How does an antibody hold a mostly helical surface where acidic and basic side chains crowd together and the greasy patches between them are small? Each charge on such a surface needs an opposite partner or a polar one, and each greasy patch needs a side chain that fits it. One misplaced group can cost more than its own contact. The target here is the apoptosis-associated speck-like protein containing a CARD, from Hyloidea, a group of frogs; the sequence may cover only one of its domains. In other animals this protein is known as an adaptor in inflammasome assembly. The binder is an antibody Fv. The structures and the binding effects described here are all computed, and none has been measured at the bench.

Target sequence: MSGYTSQETTKMEDQGAAAGDENHFVDEHRTELIQRVTLVSPILDDLLQLRLLTCEAYNKVRRIQTSEDQMRELYDYVNSWGSKDKDKFLQSLIKHNSPLIRDLEGS
Starting design, VH and VL: VH: EVQLVESGGGLVQPGGSLRLSCAASGFTFSYSSAHWVRQAPGKGLEWVASIDLSSGDTYYADSVKGRFTISADTSKNTAYLQMNSLRAEDTAVYYCARESVPRPGSLFIESYYWGQGTLVTVSS VL: DIQMTQSPSSLSASVGDRVTITCRASQDIGFLLAWYQQKPGKAPKLLIYSADRLYSGVPSRFSGSRSGTDFTLTISSLQPEDFATYYCQQFDIVTRIRTFGQGTKVEIK

Here is the predicted structure of the unmutated complex.
């Protein structure tokens, strides 16, 4: 995790510290996404291009044998991302897995 | 019951400034955004700016970047649009809207409210 | 930049008609597209979000669909209160930029 944002509070309007990482769509539906996203490579390609994965991380996930384990490994990186970066992951999911994301939106 | 009331519109010369306010009354959920959308006379809708009220993040249309600033005062439940370096093409009715979702990143829209608009006229 | 091309720009219809309005995106935008209704002198109202989700309180005669980059709003049986201008709007979840189509005016025949 980058240190761009220290633990120091910034002077902003009193926005409660976002519980957003735990409440984010990709975190809420972690289990379903791990089980149901079967083609992971296009998502990894997007995340590499967006610089959310290093080449090393990308290659590590690509070499994993099953989609479920690929997604589990990917979530080790996702868990440290802020809400804006999780939005980029969600954008890739929407692009490559629209029916799944639509189904989960209704749940 | 939520009501949104815009104010601050009026006549201003090119290069001038105006500050629009959008006062909300009623309960507001933590994961709320405020939006400004404008409509030039006889024209369609154009999104102008948004603010995420939980994070303070702001977003702007290219046509207004560098000239307009969206802000909010959560203690007053009010969003603002500071408009500087106004041009004739900024003439429009300015609507505010408030959107809420149950959690960050949610695709479910819990509520979406609009004000009735305030007219900004930029002319010599 | 993403452009939304809405068609037709206007149409005339009678009460009871099935009305279809189309928005086409210039590139793949996923399903984050909304439809709004606006009557003269009034603020817009949200009808549909996420391409086909009906907003709370909107009559079931309104529906949305998506095929690729083509999005459709359908009014299954036009009512007198449905004569209005309709706008599509795409939402980019990453940049948070919103882009409206140019609108479709639905007029009484």
């Amino acid at each position: 995790m980058s240190g761009y944002t220290s633990q120091e509070t910034t002077k902003m309007e009193d926005q409660g510290a976002a519980a957003g990482d735990e409440n984010h769509f990709v975190d809420e539906h972690r289990t379903e996404l791990i089980q149901r996203v079967t083609l992971v490579s296009p998502i990894l390609d997007d995340l590499l291009q967006l610089r959310l994965l290093t080449c090393e991380a990308y290659n590590k996930v690509r070499r994993i044998q099953t989609s479920e384990d690929q997604m589990r490994e990917l979530y080790d990186y996702v868990n440290s991302w802020g809400s804006k970066d999780k939005d980029k992951f969600l954008q890739s999911l929407i692009k490559h897995n629209s029916p799944l994301i639509r189904d989960l939106e209704g749940s | 019951e939520v009501q949104l009331v815009e104010s601050g519109g009026g006549l201003v010369q090119p290069g001038g400034s105006l500050r629009l306010s959008c006062a909300a009354s009623g309960f507001t959920f933590s994961y709320s955004s405020a939006h400004w959308v404008r409509q030039a006379p006889g024209k369609g809708l154009e999104w102008v700016a948004s603010i995420d009220l939980s994070s303070g993040d702001t977003y702007y249309a290219d046509s207004v970047k560098g000239r307009f600033t969206i802000s909010a005062d959560t203690s007053k439940n009010t969003a603002y649009l500071q408009m500087n370096s106004l041009r004739a093409e900024d003439t429009a009715v300015y609507y505010c809207a408030r959107e809420s979702v149950p959690r960050p990143g949610s695709l479910f829209i819990e509520s979406y409210y609009w004000g009735q608009g305030t007219l900004v006229t930029v002319s010599s | 930049d993403i452009q939304m091309t809405q068609s037709p720009s206007s149409l005339s219809a009678s009460v009871g008609d099935r009305v279809t309005i189309t928005c086409r995106a210039s590139q793949d935008i996923g399903f984050l597209l909304a439809w709004y209704q606006q009557k003269p002198g009034k603020a817009p109202k949200l009808l549909i979000y996420s391409a086909d989700r009906l907003y709370s309180g909107v009559p079931s005669r309104f529906s949305g669909s998506r095929s690729g980059t083509d999005f459709t709003l359908t009014i299954s049986s036009l009512q007198p209160e449905d004569f209005a201008t309709y706008y599509c709007q795409q939402f980019d979840i990453v940049t948070r930029i919103r882009t409206f189509g140019q609108g479709t005016k639905v007029e009484i025949k």

Binder residues carry the prefix H: or L:, while residues without a prefix belong to the target. Numbers simply count along each chain and follow no antibody scheme.

In the starting model, the heavy chain offered H:D57 to K84, H:R103 to E28 and H:L107 to E105. The light chain covered the helix that runs from L90 to E105. L:F31 lay against I94, S98, I101 and R102, and L:I93 and L:V94 rested on the stretch from K88 to Q91. L:D52 paired with R102, and L:R96 with D87.

The first variant carried L:V94N in CDR-L3, and computed binding went down sharply. The valine had rested against K88 and Q91. The model gave no dependable placement for the asparagine, so its new contacts are unknown. Losing the valine's nonpolar surface is a likely reason. The starting design remained the current lead.

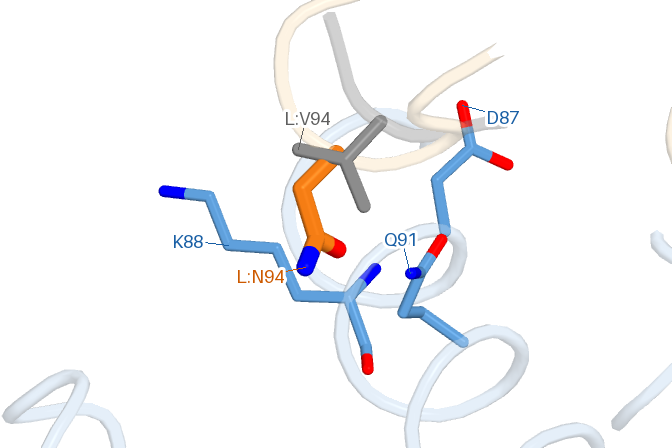
L:V94N, with the old side chain in gray, the new one in orange, and target residues D87, K88 and Q91 in blue. In every panel, a dashed line is a polar contact in that particular model; the text goes by what most predictions agree on, which may be fewer bonds.

The next variant combined H:R103D in CDR-H3, L:S50N in CDR-L2 and L:V94A in CDR-L3. It was far inferior by the score and was not kept. H:R103 had formed a salt bridge with E28, and aspartate would bring a negative charge towards that acid, which probably hurt. L:S50 had hydrogen-bonded to R102 through its backbone and also to E105, and L:V94 had again covered K88 and Q91. None of the new side chains was placed reliably, and the three effects cannot be separated.

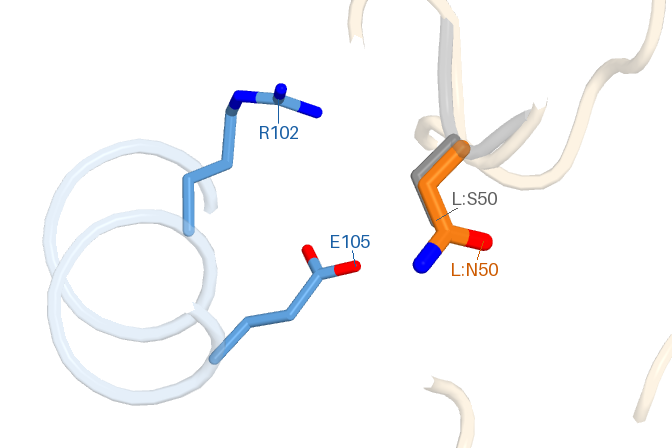
L:S50N, laid onto the earlier design's pose, with target residues R102 and E105.

A further triple variant joined H:S54T and H:D57Y in CDR-H2 with L:F31M in CDR-L1. It was predicted to diminish binding greatly, and the current lead stood. H:S54 had no lasting contact to lose. H:D57 had paired with K84, and L:F31 had spread its ring over I94, S98, I101 and R102. Tyrosine cannot supply the charge that K84 had faced, which may be part of the cause, but this variant alone does not show how the loss was shared.

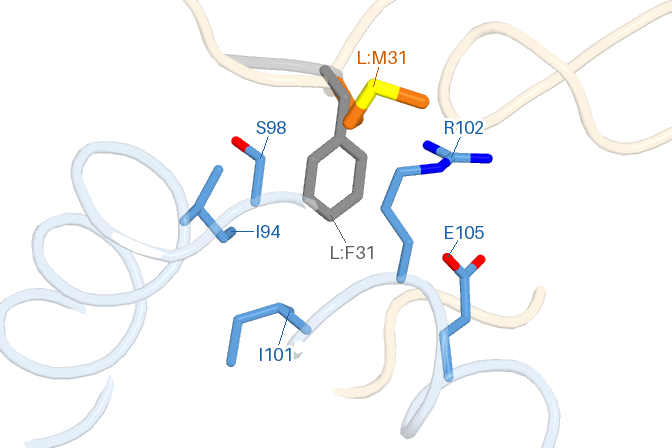
L:F31M, laid onto the earlier design's pose, with target residues I94, S98, I101, R102 and E105.

L:I93N, in CDR-L3, came out plainly behind in the prediction and was set aside. The isoleucine had lain against L90 and Q91. Asparagine is polar, so it was presumably a poorer neighbor for the greasy L90, though its own position was not modelled with confidence.

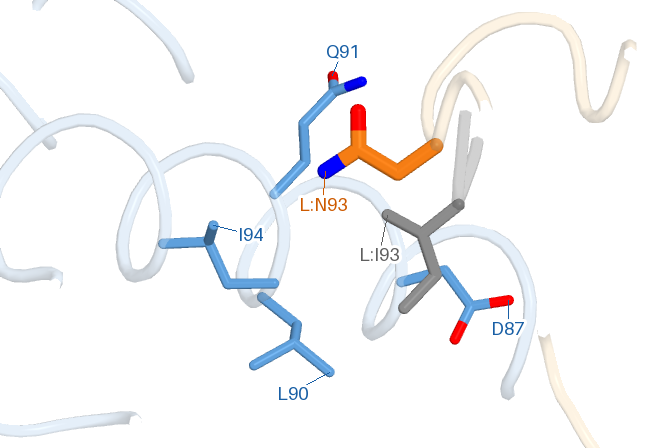
L:I93N, laid onto the earlier design's pose, with target residues D87, L90, Q91 and I94.

The substitution L:V94P returned to the CDR-L3 position that faces K88 and Q91, and was predicted to destabilize the complex strongly. The lead kept its valine. Proline is also nonpolar, so polarity alone cannot explain this result. More likely the valine's particular fit was lost, but the proline's contacts could not be read with confidence.

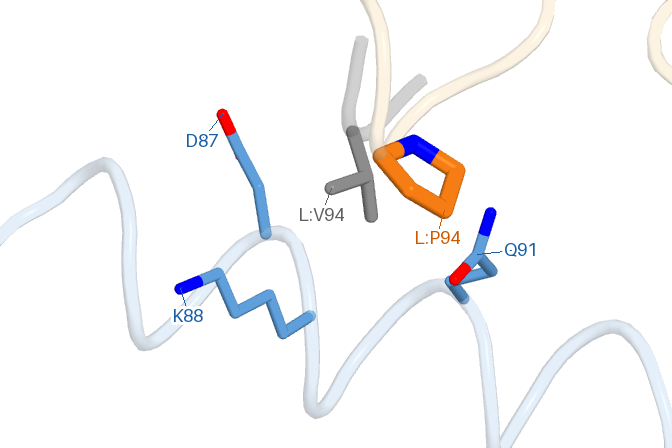
L:V94P, laid onto the earlier design's pose, with target residues D87, K88 and Q91.

H:D57Y was then made by itself, and computed binding again fell a long way. The aspartate in CDR-H2 had formed a salt bridge with K84, and the uncharged tyrosine cannot, which is the probable reason. This single change was therefore enough to produce a large predicted loss, although the earlier triple variant still says nothing separate about its other two substitutions. H:D57 stayed in the lead.

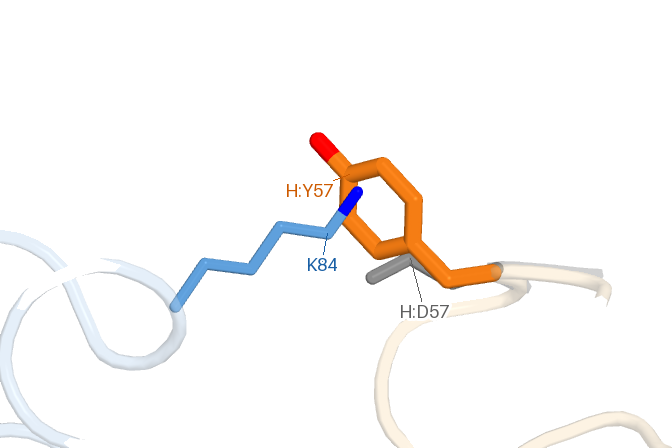
H:D57Y, laid onto the earlier design's pose, with target residue K84.

H:S55D, two positions earlier in CDR-H2, came out far ahead in the prediction and became the current lead. The serine had made no lasting contact, whereas the aspartate formed a salt bridge with K84. The binder also settled a little differently, and H:D52 now paired with K84 as well. More negative charge around this lysine probably helped, even though L:R96 now sat near K84 with a charge of the same sign.

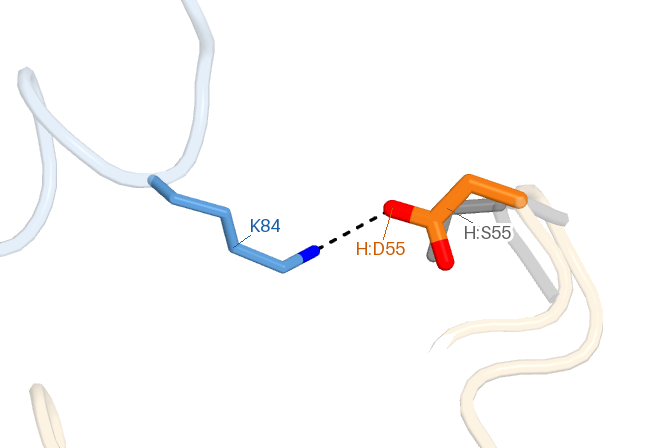
H:S55D, with the old binder laid onto the new pose, and target residue K84.

H:S30R, in CDR-H1, was built on that lead. It was predicted to stabilize the complex by a plain margin, and it was carried forward. The serine had only grazed Q15. The arginine reached E22 and formed a salt bridge, in a loop of the target that holds several acids. The new pairing of opposite charges is the likely source of the gain, though the pose also moved somewhat.

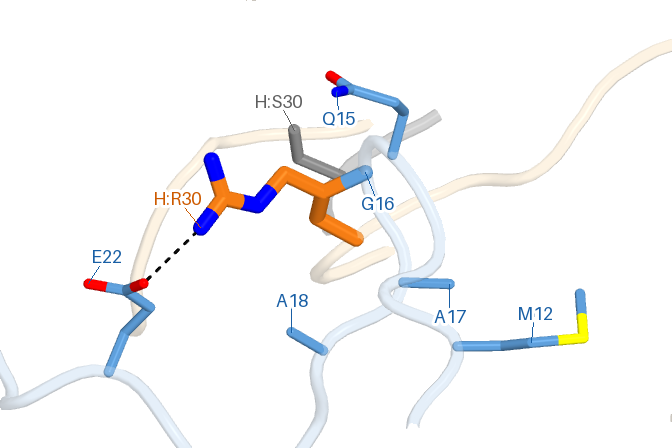
H:S30R, with target residues M12, Q15, G16, A17, A18 and E22.

The following variant put H:G105D in CDR-H3 together with L:D28F and L:L32N in CDR-L1. By the score it was far inferior to the current lead, which stayed unchanged. The new side chains did find contacts: H:D105 with H24, L:F28 with Q91, I94 and K95, and L:N32 with Q91 through a hydrogen bond. L:L32, however, had lain against I94, and the binder now sat in a different pose. The local contacts do not explain the drop, and no one substitution can be blamed.

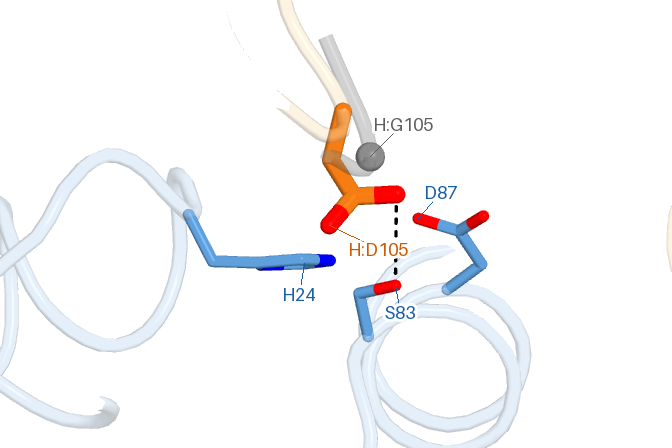
H:G105D, with the old binder laid onto the new pose, and target residues H24, S83 and D87.

With H:S106A in CDR-H3, computed binding went down, plainly though not drastically, and the serine was retained. It had formed a hydrogen bond with E105. Alanine has no polar group in its side chain to replace that bond and made only slight contact with F25, which probably accounts for the loss.

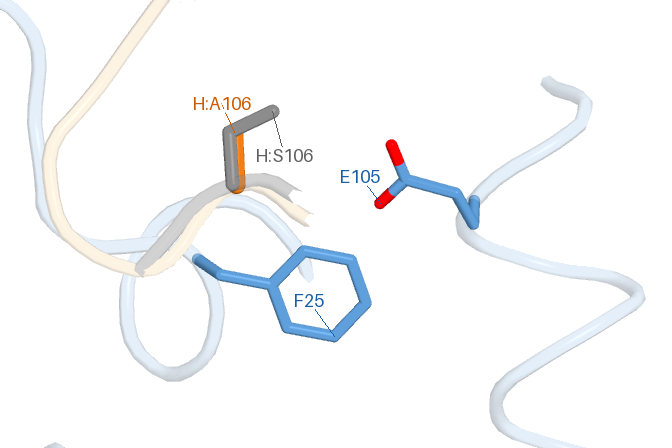
H:S106A, with target residues F25 and E105.

H:R30Q tested the CDR-H1 arginine and was predicted to diminish binding by a large margin. Glutamine is polar but uncharged. The salt bridge with E22 disappeared and nothing lasting took its place. L:S50 gained a hydrogen bond to E105 as the pose shifted, yet this did not make up the difference. The missing positive charge is the likeliest reason, and the arginine stayed.

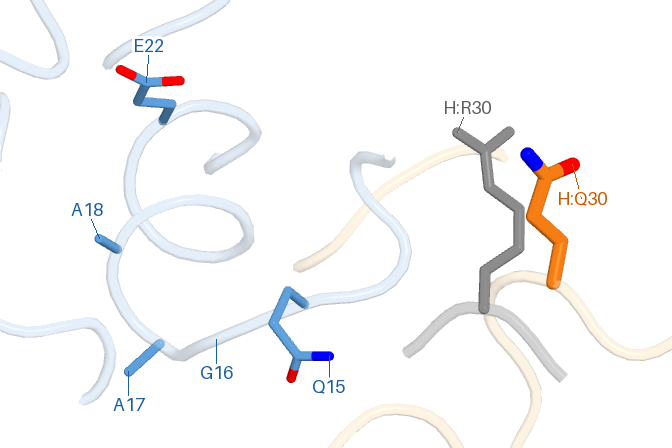
H:R30Q, with target residues Q15, G16, A17, A18 and E22.

Another variant combined H:F29Q and H:R30V in CDR-H1 with L:D52Y in CDR-L2. It was predicted to destabilize the complex severely, and the lead was kept. H:F29 had only brushed Q15. H:V30 lost the salt bridge with E22, and L:Y52 lay against R102 where L:D52 had paired with its charge. H:R103 also lost its salt bridge with E28. Fewer opposite charges were matched, a plausible cause overall, but the shares of the three substitutions remain unknown.

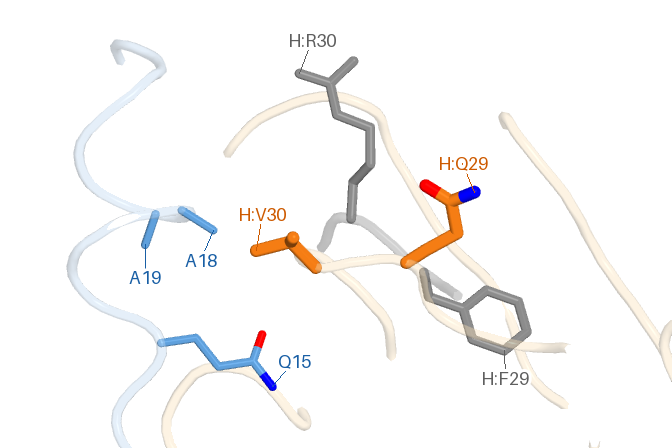
H:F29Q and H:R30V, with the old binder laid onto the new pose, and target residues Q15, A18 and A19.

The next variant carried H:D55S in CDR-H2, H:E110K in CDR-H3 and L:G30Y in CDR-L1. It was superior by the score, by a plain margin, and all three substitutions entered the current lead. H:D55S restored the starting serine and gave up a salt bridge with K84, and H:D52 lost its own as well. H:110 had no lasting contact before or after. L:G30 had just touched I94, while L:Y30 covered I94 and K95. That added aromatic surface may have helped, but the three were never separated.

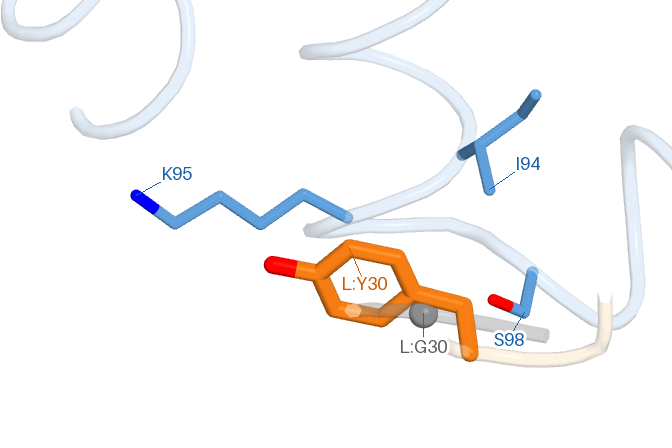
L:G30Y, with target residues I94, K95 and S98.

In this lead H:R30 paired with D21 instead of E22. H:R30K left computed binding about level. The lysine kept the salt bridge with D21, lay against the same residue and hydrogen-bonded to the backbone of G20. Either basic side chain seems able to serve here, presumably because both are positively charged. The arginine was retained.

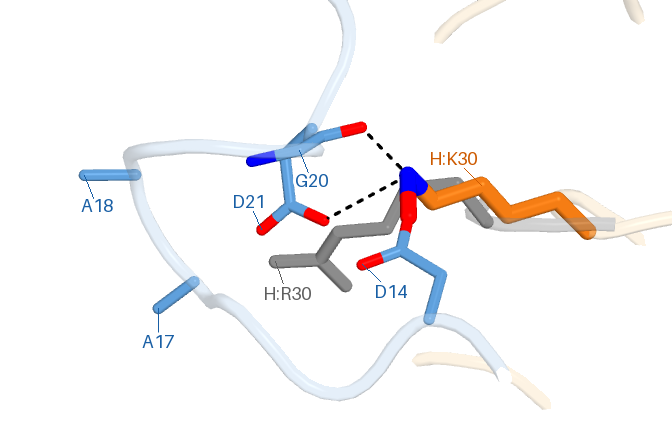
H:R30K, with target residues D14, A17, A18, G20 and D21.

H:G105D, now made alone, fell far behind in the prediction, and the glycine stayed. The glycine had sat lightly among H24, F25, D87 and L90. The aspartate lay against F25, where a charge is probably unwelcome. The pose moved as well: H:D57 lost K84, and H:R103 lost its hydrogen bond to the backbone of N23. L:R53 gained contact with R102, which did not offset this.

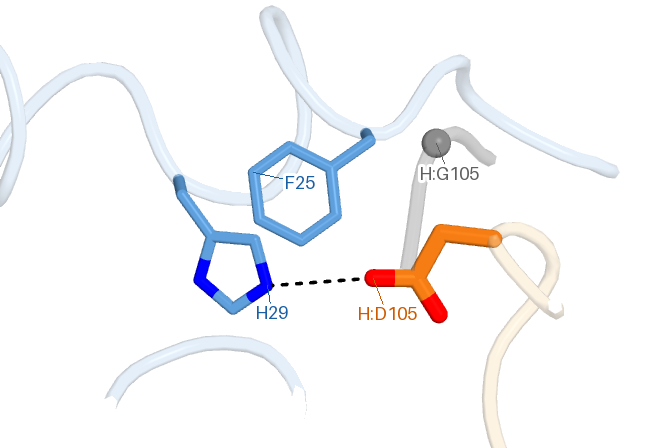
H:G105D, with the old binder laid onto the new pose, and target residues F25 and H29.

H:L107Q, also in CDR-H3, was predicted to weaken binding greatly and was not adopted. The leucine had rested on E105. The glutamine touched H24, F25 and L90 and hydrogen-bonded to the backbone of F25, while H:F108 gained contacts with F25, I94 and E105. In exchange, H:R103 lost the backbone of N23 and H:P104 lost F25 and H24. Contacts were both won and lost, so they do not clearly explain the size of the drop.

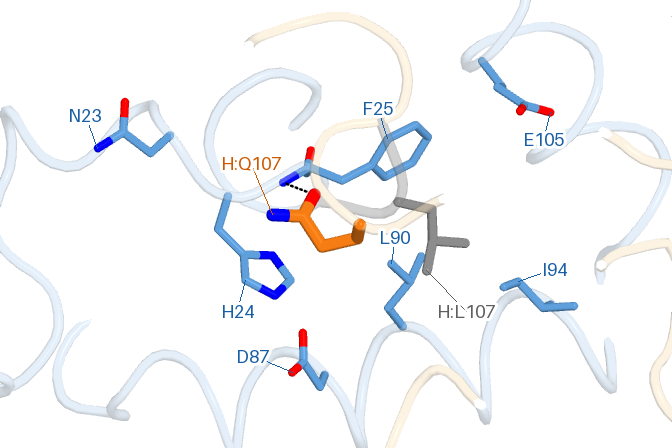
H:L107Q, with target residues N23, H24, F25, D87, L90, I94 and E105.

The best design by prediction was therefore the lead holding H:S30R, H:E110K and L:G30Y, with serine back at H:55. It was far superior to the starting design by the score, and its modelled interface was confident.

Final design, VH and VL: VH: EVQLVESGGGLVQPGGSLRLSCAASGFTFRYSSAHWVRQAPGKGLEWVASIDLSSGDTYYADSVKGRFTISADTSKNTAYLQMNSLRAEDTAVYYCARESVPRPGSLFIKSYYWGQGTLVTVSS VL: DIQMTQSPSSLSASVGDRVTITCRASQDIYFLLAWYQQKPGKAPKLLIYSADRLYSGVPSRFSGSRSGTDFTLTISSLQPEDFATYYCQQFDIVTRIRTFGQGTKVEIK

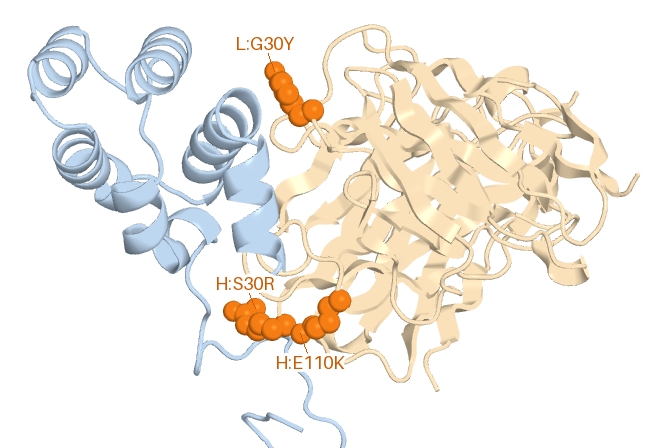
The whole final complex, with the target in pale blue, the binder in pale orange, and the side chains that differ from the start as orange spheres.

On the heavy-chain side, the predictions favor charges that oppose the target's own. H:30 wants a positive side chain facing the acidic loop at D21 and E22: arginine and lysine scored about alike, while glutamine, and valine within a group, went with large losses. H:57 wants aspartate for K84, and tyrosine did badly there alone and in company. Aspartate at H:55 helped on its own, yet a later group that removed it still improved, so its value depends on the rest of the design. In the final model H:R103 met both E22 and E28, but its replacement was tried only alongside other changes.

The middle of CDR-H3 tolerated little. The predictions favor glycine at H:105, where aspartate was costly both alone and in a group, serine at H:106 and leucine at H:107.

On the light-chain side, they favor nonpolar side chains over the helix: isoleucine at L:93 against L90 and Q91, and valine at L:94 against K88 and Q91. No replacement at either position scored well. Tyrosine at L:30 is promising against I94 and K95, but its benefit was never isolated. In the final model L:F31 and L:L32 also covered I94, and L:D52 paired with R102. Those three were changed only within groups, so keeping them is a cautious choice, not a demonstrated need.

The main things to avoid are removing a charge that already has its partner, placing an acid beside F25, and putting polar groups where L:I93 and L:V94 meet the helix. A new contact is not proof of a gain, since several variants formed fresh ones and still scored far worse.